Biochemist: The target is the acetolactate synthase small subunit: MQTEKYTITMLVENEPGVTARVTGLFASRGYNIETICGAPTANPEMSRITITTNASPEQVEQIMKQVRRLVNVIKVRDMTGDDAVRREMAMICVKAQEPHRAEIQRIVENFRARVVDTGQSHYIIEATGSMEKIGALLRLLEPMGIKKVARSGILALYREPG

The starting design is a 78-residue minibinder: GSSASEGSYYYPMTRDGDDVSLSASYSKDGKEASLNMEFDAKDKSDAEFNAFLAEFADAVSNGDIERARELAEEFAKQ

A model of the two together, with the target as the first chain:
Amino acid sequence: MQTEKYTITMLVENEPGVTARVTGLFASRGYNIETICGAPTANPEMSRITITTNASPEQVEQIMKQVRRLVNVIKVRDMTGDDAVRREMAMICVKAQEPHRAEIQRIVENFRARVVDTGQSHYIIEATGSMEKIGALLRLLEPMGIKKVARSGILALYREPG
Amino acid sequence: GSSASEGSYYYPMTRDGDDVSLSASYSKDGKEASLNMEFDAKDKSDAEFNAFLAEFADAVSNGDIERARELAEEFAKQ
């Protein structure tokens, strides 16, 4: 079976070592972590960890079974399907020297991104979308000179029933 | 038991092929600390990378951004 991209979320108790146990499971199986994002929920005693990975369906099934058994893991959900929305946001600081300013602005418009900071020699660009969209934007901006990138990793929520 | 951290934290990482973008932030009582870092992971196995991430994310979740920076800098220089 070929690998596919999966988005897995975990609701965990916000205790020391919980993240290390989750990522340690991935390490012990040799699975890649393509993205990871962790933050507290509105309940400060709980955190949500979202991981994307390229794996076979059989590997993901095993990962989810084992993650569910870890201490402090409350829930594990597969949010890969069409019943969830998945988004990444990035902020990109790019050199904005005169020959490139118009081209950068055109790229920003084509990607429906925004310039959120400007200076004499830089722009900071905010973009939201799929991981692939963010990657494509970065590749187009690379020739101008990317100074810094901050990427959010994947956030995912189930769609509400209609 | 009591939580180890009362602040807000965030530790995103994206790996696009071998290109890694890694960030962390921690905020408590109006004070913030953050890091942002990029490196190439072509010479790292998934096991090595995941072990690094475990230590990195744990440091961030406990508010120790300086340790997180040190871990990432040491990992990236190889």

How does it sit?

Structural biologist: Its first strand pairs with target Glu34, Ile36 and Gly38, while its helix lies against target Thr19, Ala20, Thr23 and Ala27. All structures and binding outcomes here are predicted, not measured.

Biochemist: The first candidate swaps binder threonine 14 to valine. The threonine touches target Thr35 and Arg151 and hydrogen-bonds to Glu88. Is that affinity-enhancing, affinity-reducing or neutral?

Structural biologist: Predicted to be enhancing, so it carries forward. Valine loses the hydrogen bond but keeps both packing partners. A compact, nonpolar strand former probably suits this spot.

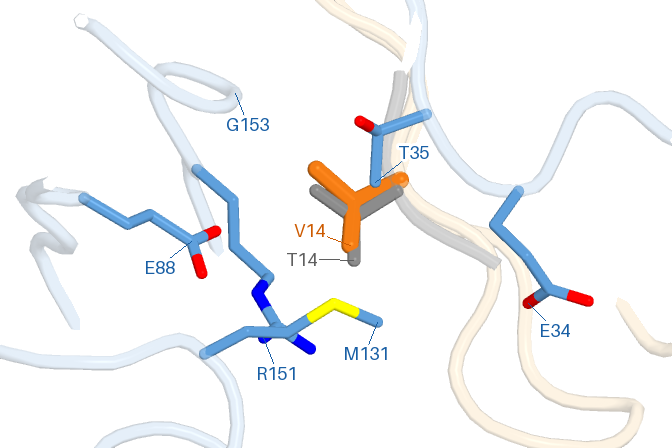
Threonine 14 to valine near target Thr35, Glu88 and Arg151, with the old side chain gray, the new orange and the target blue. Only one of the repeated predictions is pictured each time, with dashes for its possible hydrogen bonds; some don't hold up in repeat predictions, and the text doesn't count them.

Biochemist: Take valine 14 to histidine with asparagine 50 to methionine. Val14 meets target Thr35 and Arg151; Asn50 hydrogen-bonds to target Tyr31's backbone. More or less avid than the best design so far?

Structural biologist: Less, by prediction. Histidine hydrogen-bonds to target Arg151, but binder Asp16 loses its salt bridge there, and methionine cannot keep the Tyr31 bond. Either could matter.

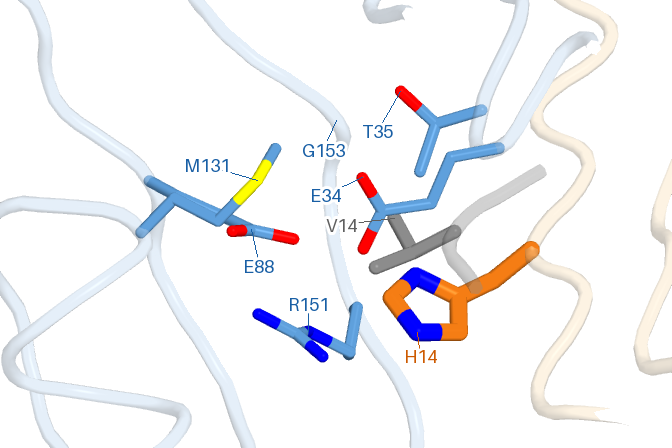
Valine 14 to histidine near target Thr35 and Arg151.

Biochemist: Imagine methionine 13 to alanine with alanine 54 to valine. They touch target Thr35 and Ile36, and Ala20, respectively. How does affinity compare?

Structural biologist: Computed affinity is lower. Ala13 keeps only backbone pairing, Val54 shifts to target Thr23, and binder Asp58 loses its bond to target Gly17. Neither swap can be singled out.

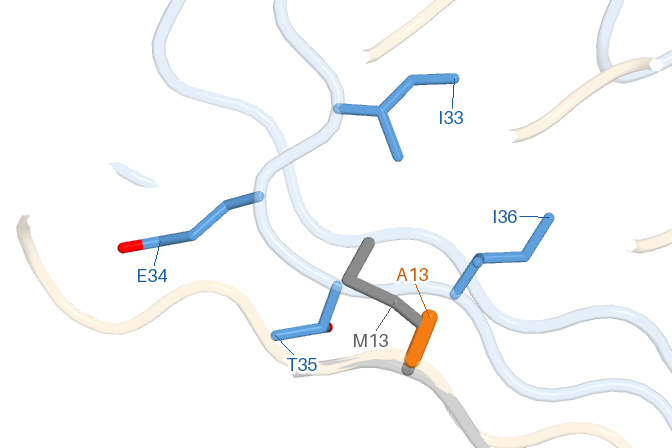
Methionine 13 to alanine beside target Thr35 and Ile36.

Biochemist: Classify serine 3 to arginine with alanine 54 to valine. Ser3 has no steady contact, and Ala54 touches target Ala20.

Structural biologist: Enhancing in the model, and both are kept. Arg3 grazes target Asn14, while Val54 covers Ala20, Thr23 and Gly24. Fuller packing against these small helix residues may outweigh hydrogen bonds lost elsewhere, though the credit is shared.

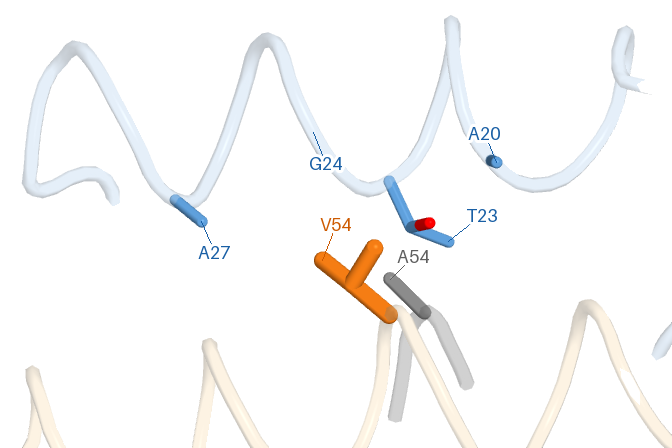
Alanine 54 to valine against target Ala20, Thr23 and Gly24.

Biochemist: Binder Asp16 touches target Met131 and forms a salt bridge with Arg151. Does aspartate 16 to glycine bind more or less avidly?

Structural biologist: Less avidly, the model says. Glycine makes no steady contact. Losing the charge pair probably hurts, and glycine may also loosen the strand.

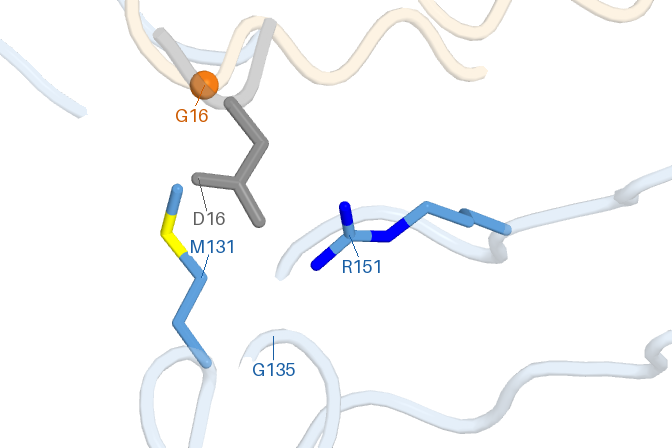
Aspartate 16 to glycine near target Met131 and Arg151.

Biochemist: Suppose the only swap is tyrosine 10 to phenylalanine. The tyrosine rests on target Cys37 and hydrogen-bonds to Ser152's backbone.

Structural biologist: Predicted affinity is far lower. The ring moves to target Gly38, Ala39 and Pro40, and binder Tyr9 loses those contacts. The hydroxyl apparently helps hold this strand in position.

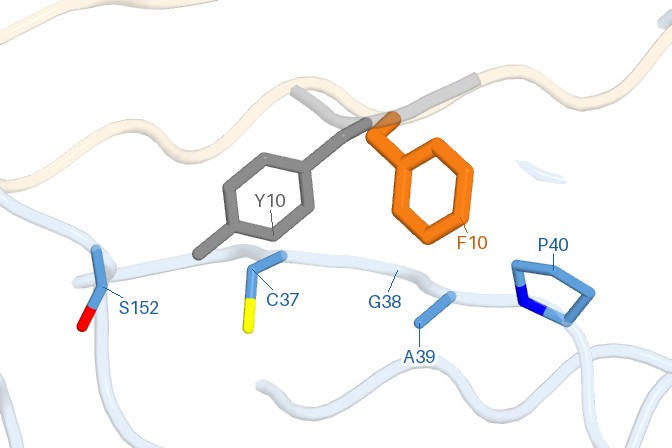
Tyrosine 10 to phenylalanine near target Cys37, Pro40 and Ser152.

Biochemist: How would you class tyrosine 9 to tryptophan with proline 12 to alanine? Tyr9 covers target Gly38 through Pro40 and hydrogen-bonds to Ser47; Pro12 touches target Ser152.

Structural biologist: As enhancing, by prediction, and both stay. Tryptophan covers the same stretch and packs against Ser47, while alanine adds target Cys37. The broader ring could help, as could removing proline from a strand.

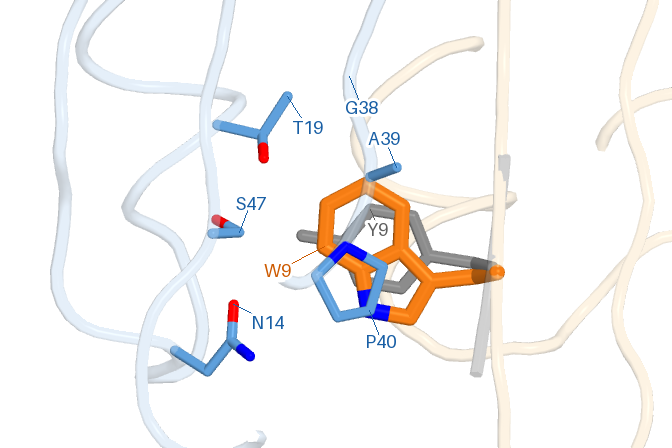
Tyrosine 9 to tryptophan over target Gly38, Ala39, Pro40 and Ser47.

Biochemist: Consider tyrosine 11 to threonine with aspartate 16 to tryptophan. Tyr11 spans target Thr19 and Ile36 through Gly38; Asp16 pairs with target Arg151. More avid or less?

Structural biologist: Less avid, as modelled. Threonine retains only Gly38. Tryptophan reaches target Leu138 and Arg151, but that seemingly cannot replace the lost ring and salt bridge together.

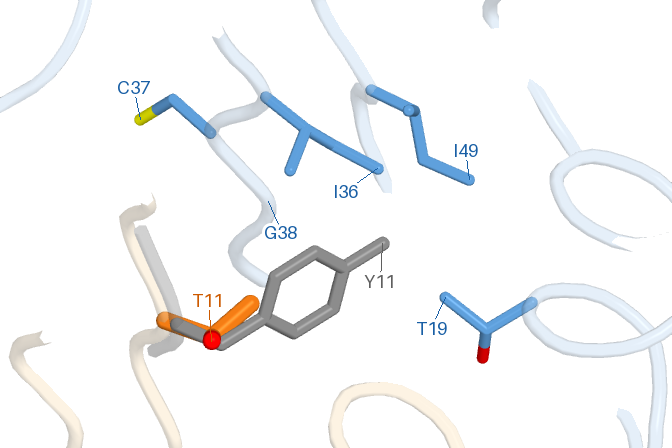
Tyrosine 11 to threonine near target Thr19, Ile36 and Gly38.

Biochemist: Picture alanine 12 to phenylalanine with methionine 13 to phenylalanine. Ala12 touches target Cys37 and Ser152, and Met13 touches target Ile36. What happens to affinity?

Structural biologist: It is predicted to fall steeply. The rings find no new partners, and binder Tyr10 loses its bond to target Ser152. The added bulk may dislodge that anchor.

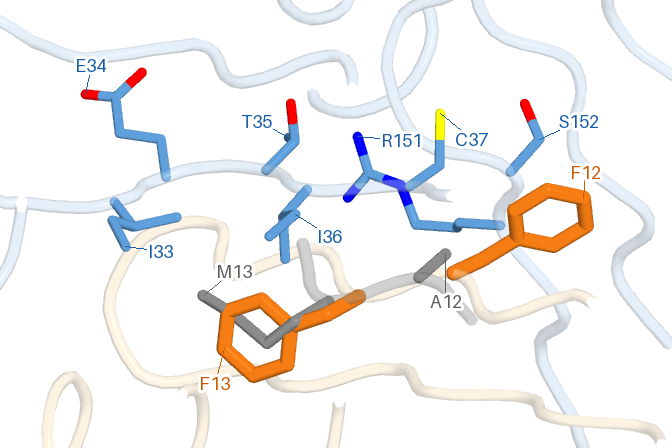
Alanine 12 to phenylalanine and methionine 13 to phenylalanine near target Ile36, Cys37 and Ser152.

Biochemist: Classify valine 14 to glutamine with aspartate 46 to leucine. Val14 sits against target Thr35 and Arg151; Asp46 brushes target Asn32.

Structural biologist: Computed to be affinity-reducing. Glutamine restores the bond to target Glu88, but binder Asp16 loses its salt bridge, and leucine only skims target Gly30 and Tyr31. Crowding near Arg151 is one possible cause.

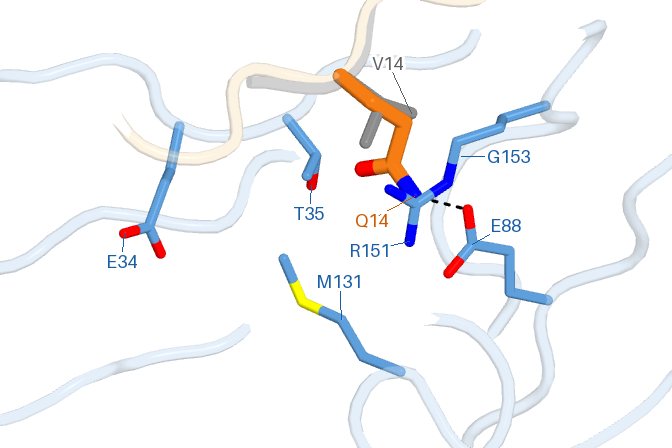
Valine 14 to glutamine near target Thr35, Glu88 and Arg151.

Biochemist: What about arginine 15 to tyrosine with alanine 57 to arginine? Arg15 pairs with target Glu34 through the backbone, and Ala57 grazes target Thr19. More or less avid?

Structural biologist: Far less, by prediction. The model cannot place this candidate reliably, so there are no contacts to explain why.

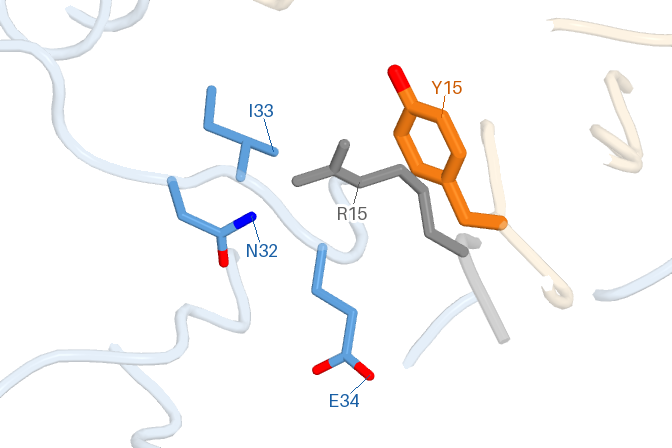
Arginine 15 to tyrosine near target Ile33 and Glu34.

Biochemist: Imagine just alanine 4 to methionine, in a binder loop that brushes target Pro44. How does it compare?

Structural biologist: Predicted affinity is comparable, so Ala4 stays. Methionine reaches target Asn14, Glu15 and Pro16, but contacts from a presumably mobile tail may be worth little.

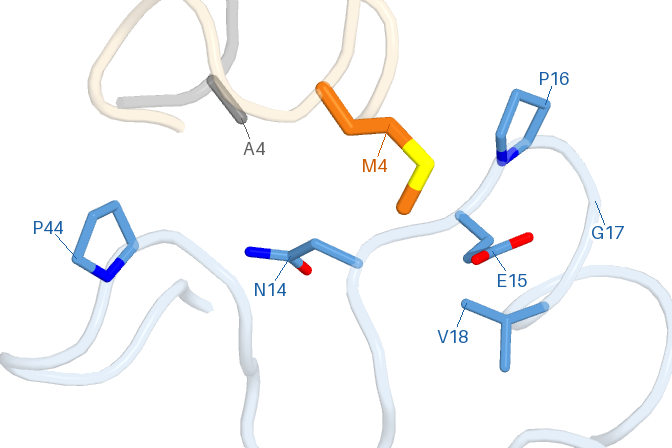
Alanine 4 to methionine near target Asn14, Glu15 and Pro16.

Biochemist: Where does tryptophan 9 to proline with serine 23 to asparagine fall? Trp9 covers target Gly38 through Pro40 and Ser47; Ser23 skims target Ala150 and Arg151.

Structural biologist: Neutral in the model, and neither is adopted. Proline makes only glancing contact, and asparagine skims the same partners as serine. The large ring may therefore be dispensable.

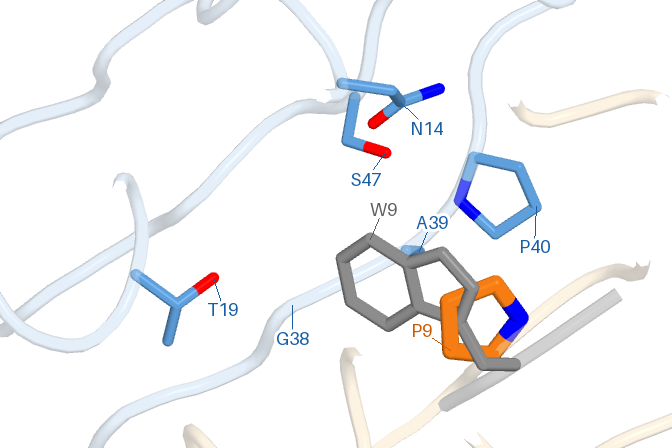
Tryptophan 9 to proline near target Gly38, Ala39 and Pro40.

Biochemist: Binder Asp46 only grazes target Asn32. Is aspartate 46 to asparagine more or less avid?

Structural biologist: More avid, the prediction says, and it carries forward. Asparagine hydrogen-bonds to target Gly30's backbone, plausibly because its amide can donate where a carboxylate cannot. Binder Asp16 also switches from target Arg151 to Arg139.

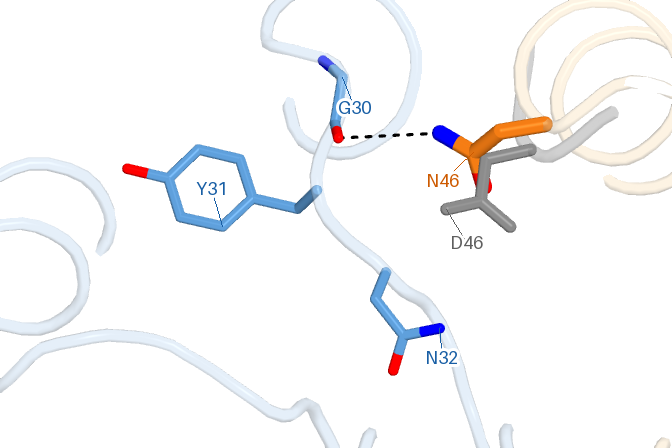
Aspartate 46 to asparagine beside target Gly30, Tyr31 and Asn32.

Biochemist: Suppose we change only tyrosine 11 to phenylalanine. The tyrosine lies across target Thr19 and Ile36 through Gly38.

Structural biologist: Expected affinity is roughly unchanged, and tyrosine stays. Phenylalanine keeps all those contacts, suggesting this hydroxyl adds little, unlike that of binder Tyr10.

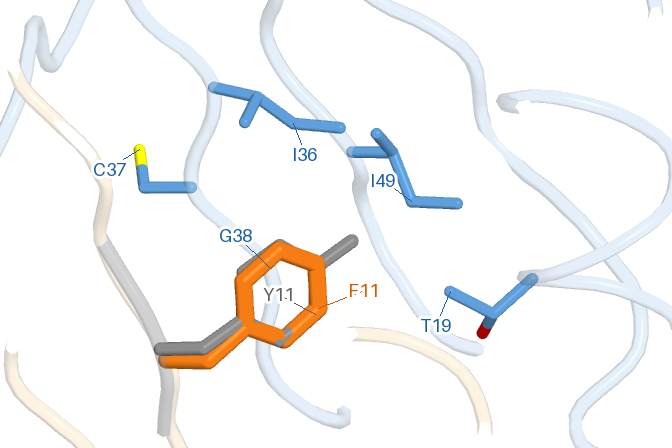
Tyrosine 11 to phenylalanine against target Thr19, Ile36 and Gly38.

Biochemist: Classify valine 14 to tryptophan with glutamate 38 to tyrosine. Val14 meets target Thr35 and Arg151; Glu38 hydrogen-bonds to target Val149's backbone.

Structural biologist: Strongly reducing, as computed. Tryptophan adds target Glu88, Met131 and Ile154, and tyrosine trades the Val149 bond for one to target Glu142. Binder Asn46 also loses its bond to target Gly30, so the bulk may shift the whole binder.

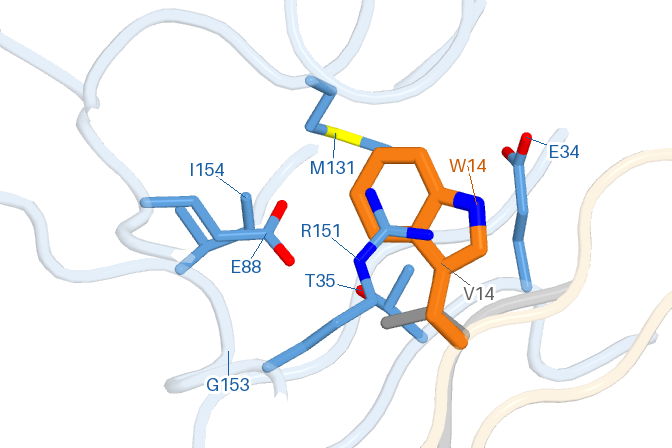
Valine 14 to tryptophan among target Thr35, Glu88, Met131, Arg151 and Ile154.

Biochemist: Take serine 2 to lysine with methionine 13 to alanine. Ser2 brushes target Glu15; Met13 touches target Ile33, Thr35 and Ile36. More or less avid?

Structural biologist: About equally avid in the model, and neither is kept. Lysine only skims the target, while alanine loses the packing but preserves backbone pairing with Ile36. The methionine side chain seems optional here.

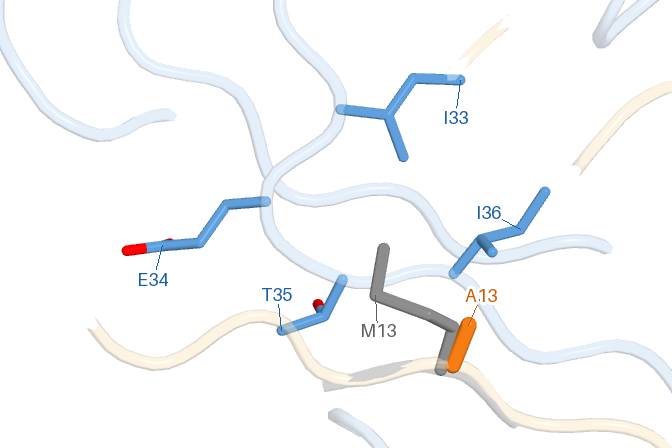
Methionine 13 to alanine near target Ile33, Thr35 and Ile36.

Biochemist: Which design comes out best overall?

Structural biologist: The one carrying Arg3, Trp9, Ala12, Val14, Asn46 and Val54: GSRASEGSWYYAMVRDGDDVSLSASYSKDGKEASLNMEFDAKDKSNAEFNAFLVEFADAVSNGDIERARELAEEFAKQ

It is predicted to bind far better than the starting design, with a confidently modelled interface.

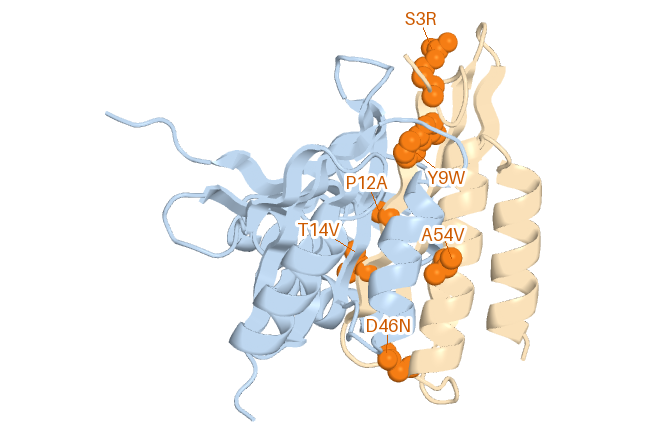
The final complex, with the target pale blue, the binder pale orange and side chains that differ from the start as orange spheres.

Biochemist: So what does this target want from a binder?

Structural biologist: The predictions favor a strand whose positions 11, 13 and 15 pair with target Gly38, Ile36 and Glu34. Along it, they favor tyrosine at 10 for its bond to target Ser152, an aromatic ring at 11, compact valine at 14, and aspartate at 16 facing target Arg151 or Arg139. On the binder's helix, they favor asparagine at 46 to bond with the target backbone. Alanine at 12, asparagine at 50 and valine at 54 also look suitable, though they were only varied in pairs. Positions 2, 4 and 9 appear tolerant.

The predictions argue against removing Tyr10's hydroxyl or putting glycine at 16. With less certainty, they discourage bulk at 12 through 14, and changing 15 and 57 together to tyrosine and arginine. Extra contacts seem to offer little when they disturb the existing hydrogen bonds and salt bridge.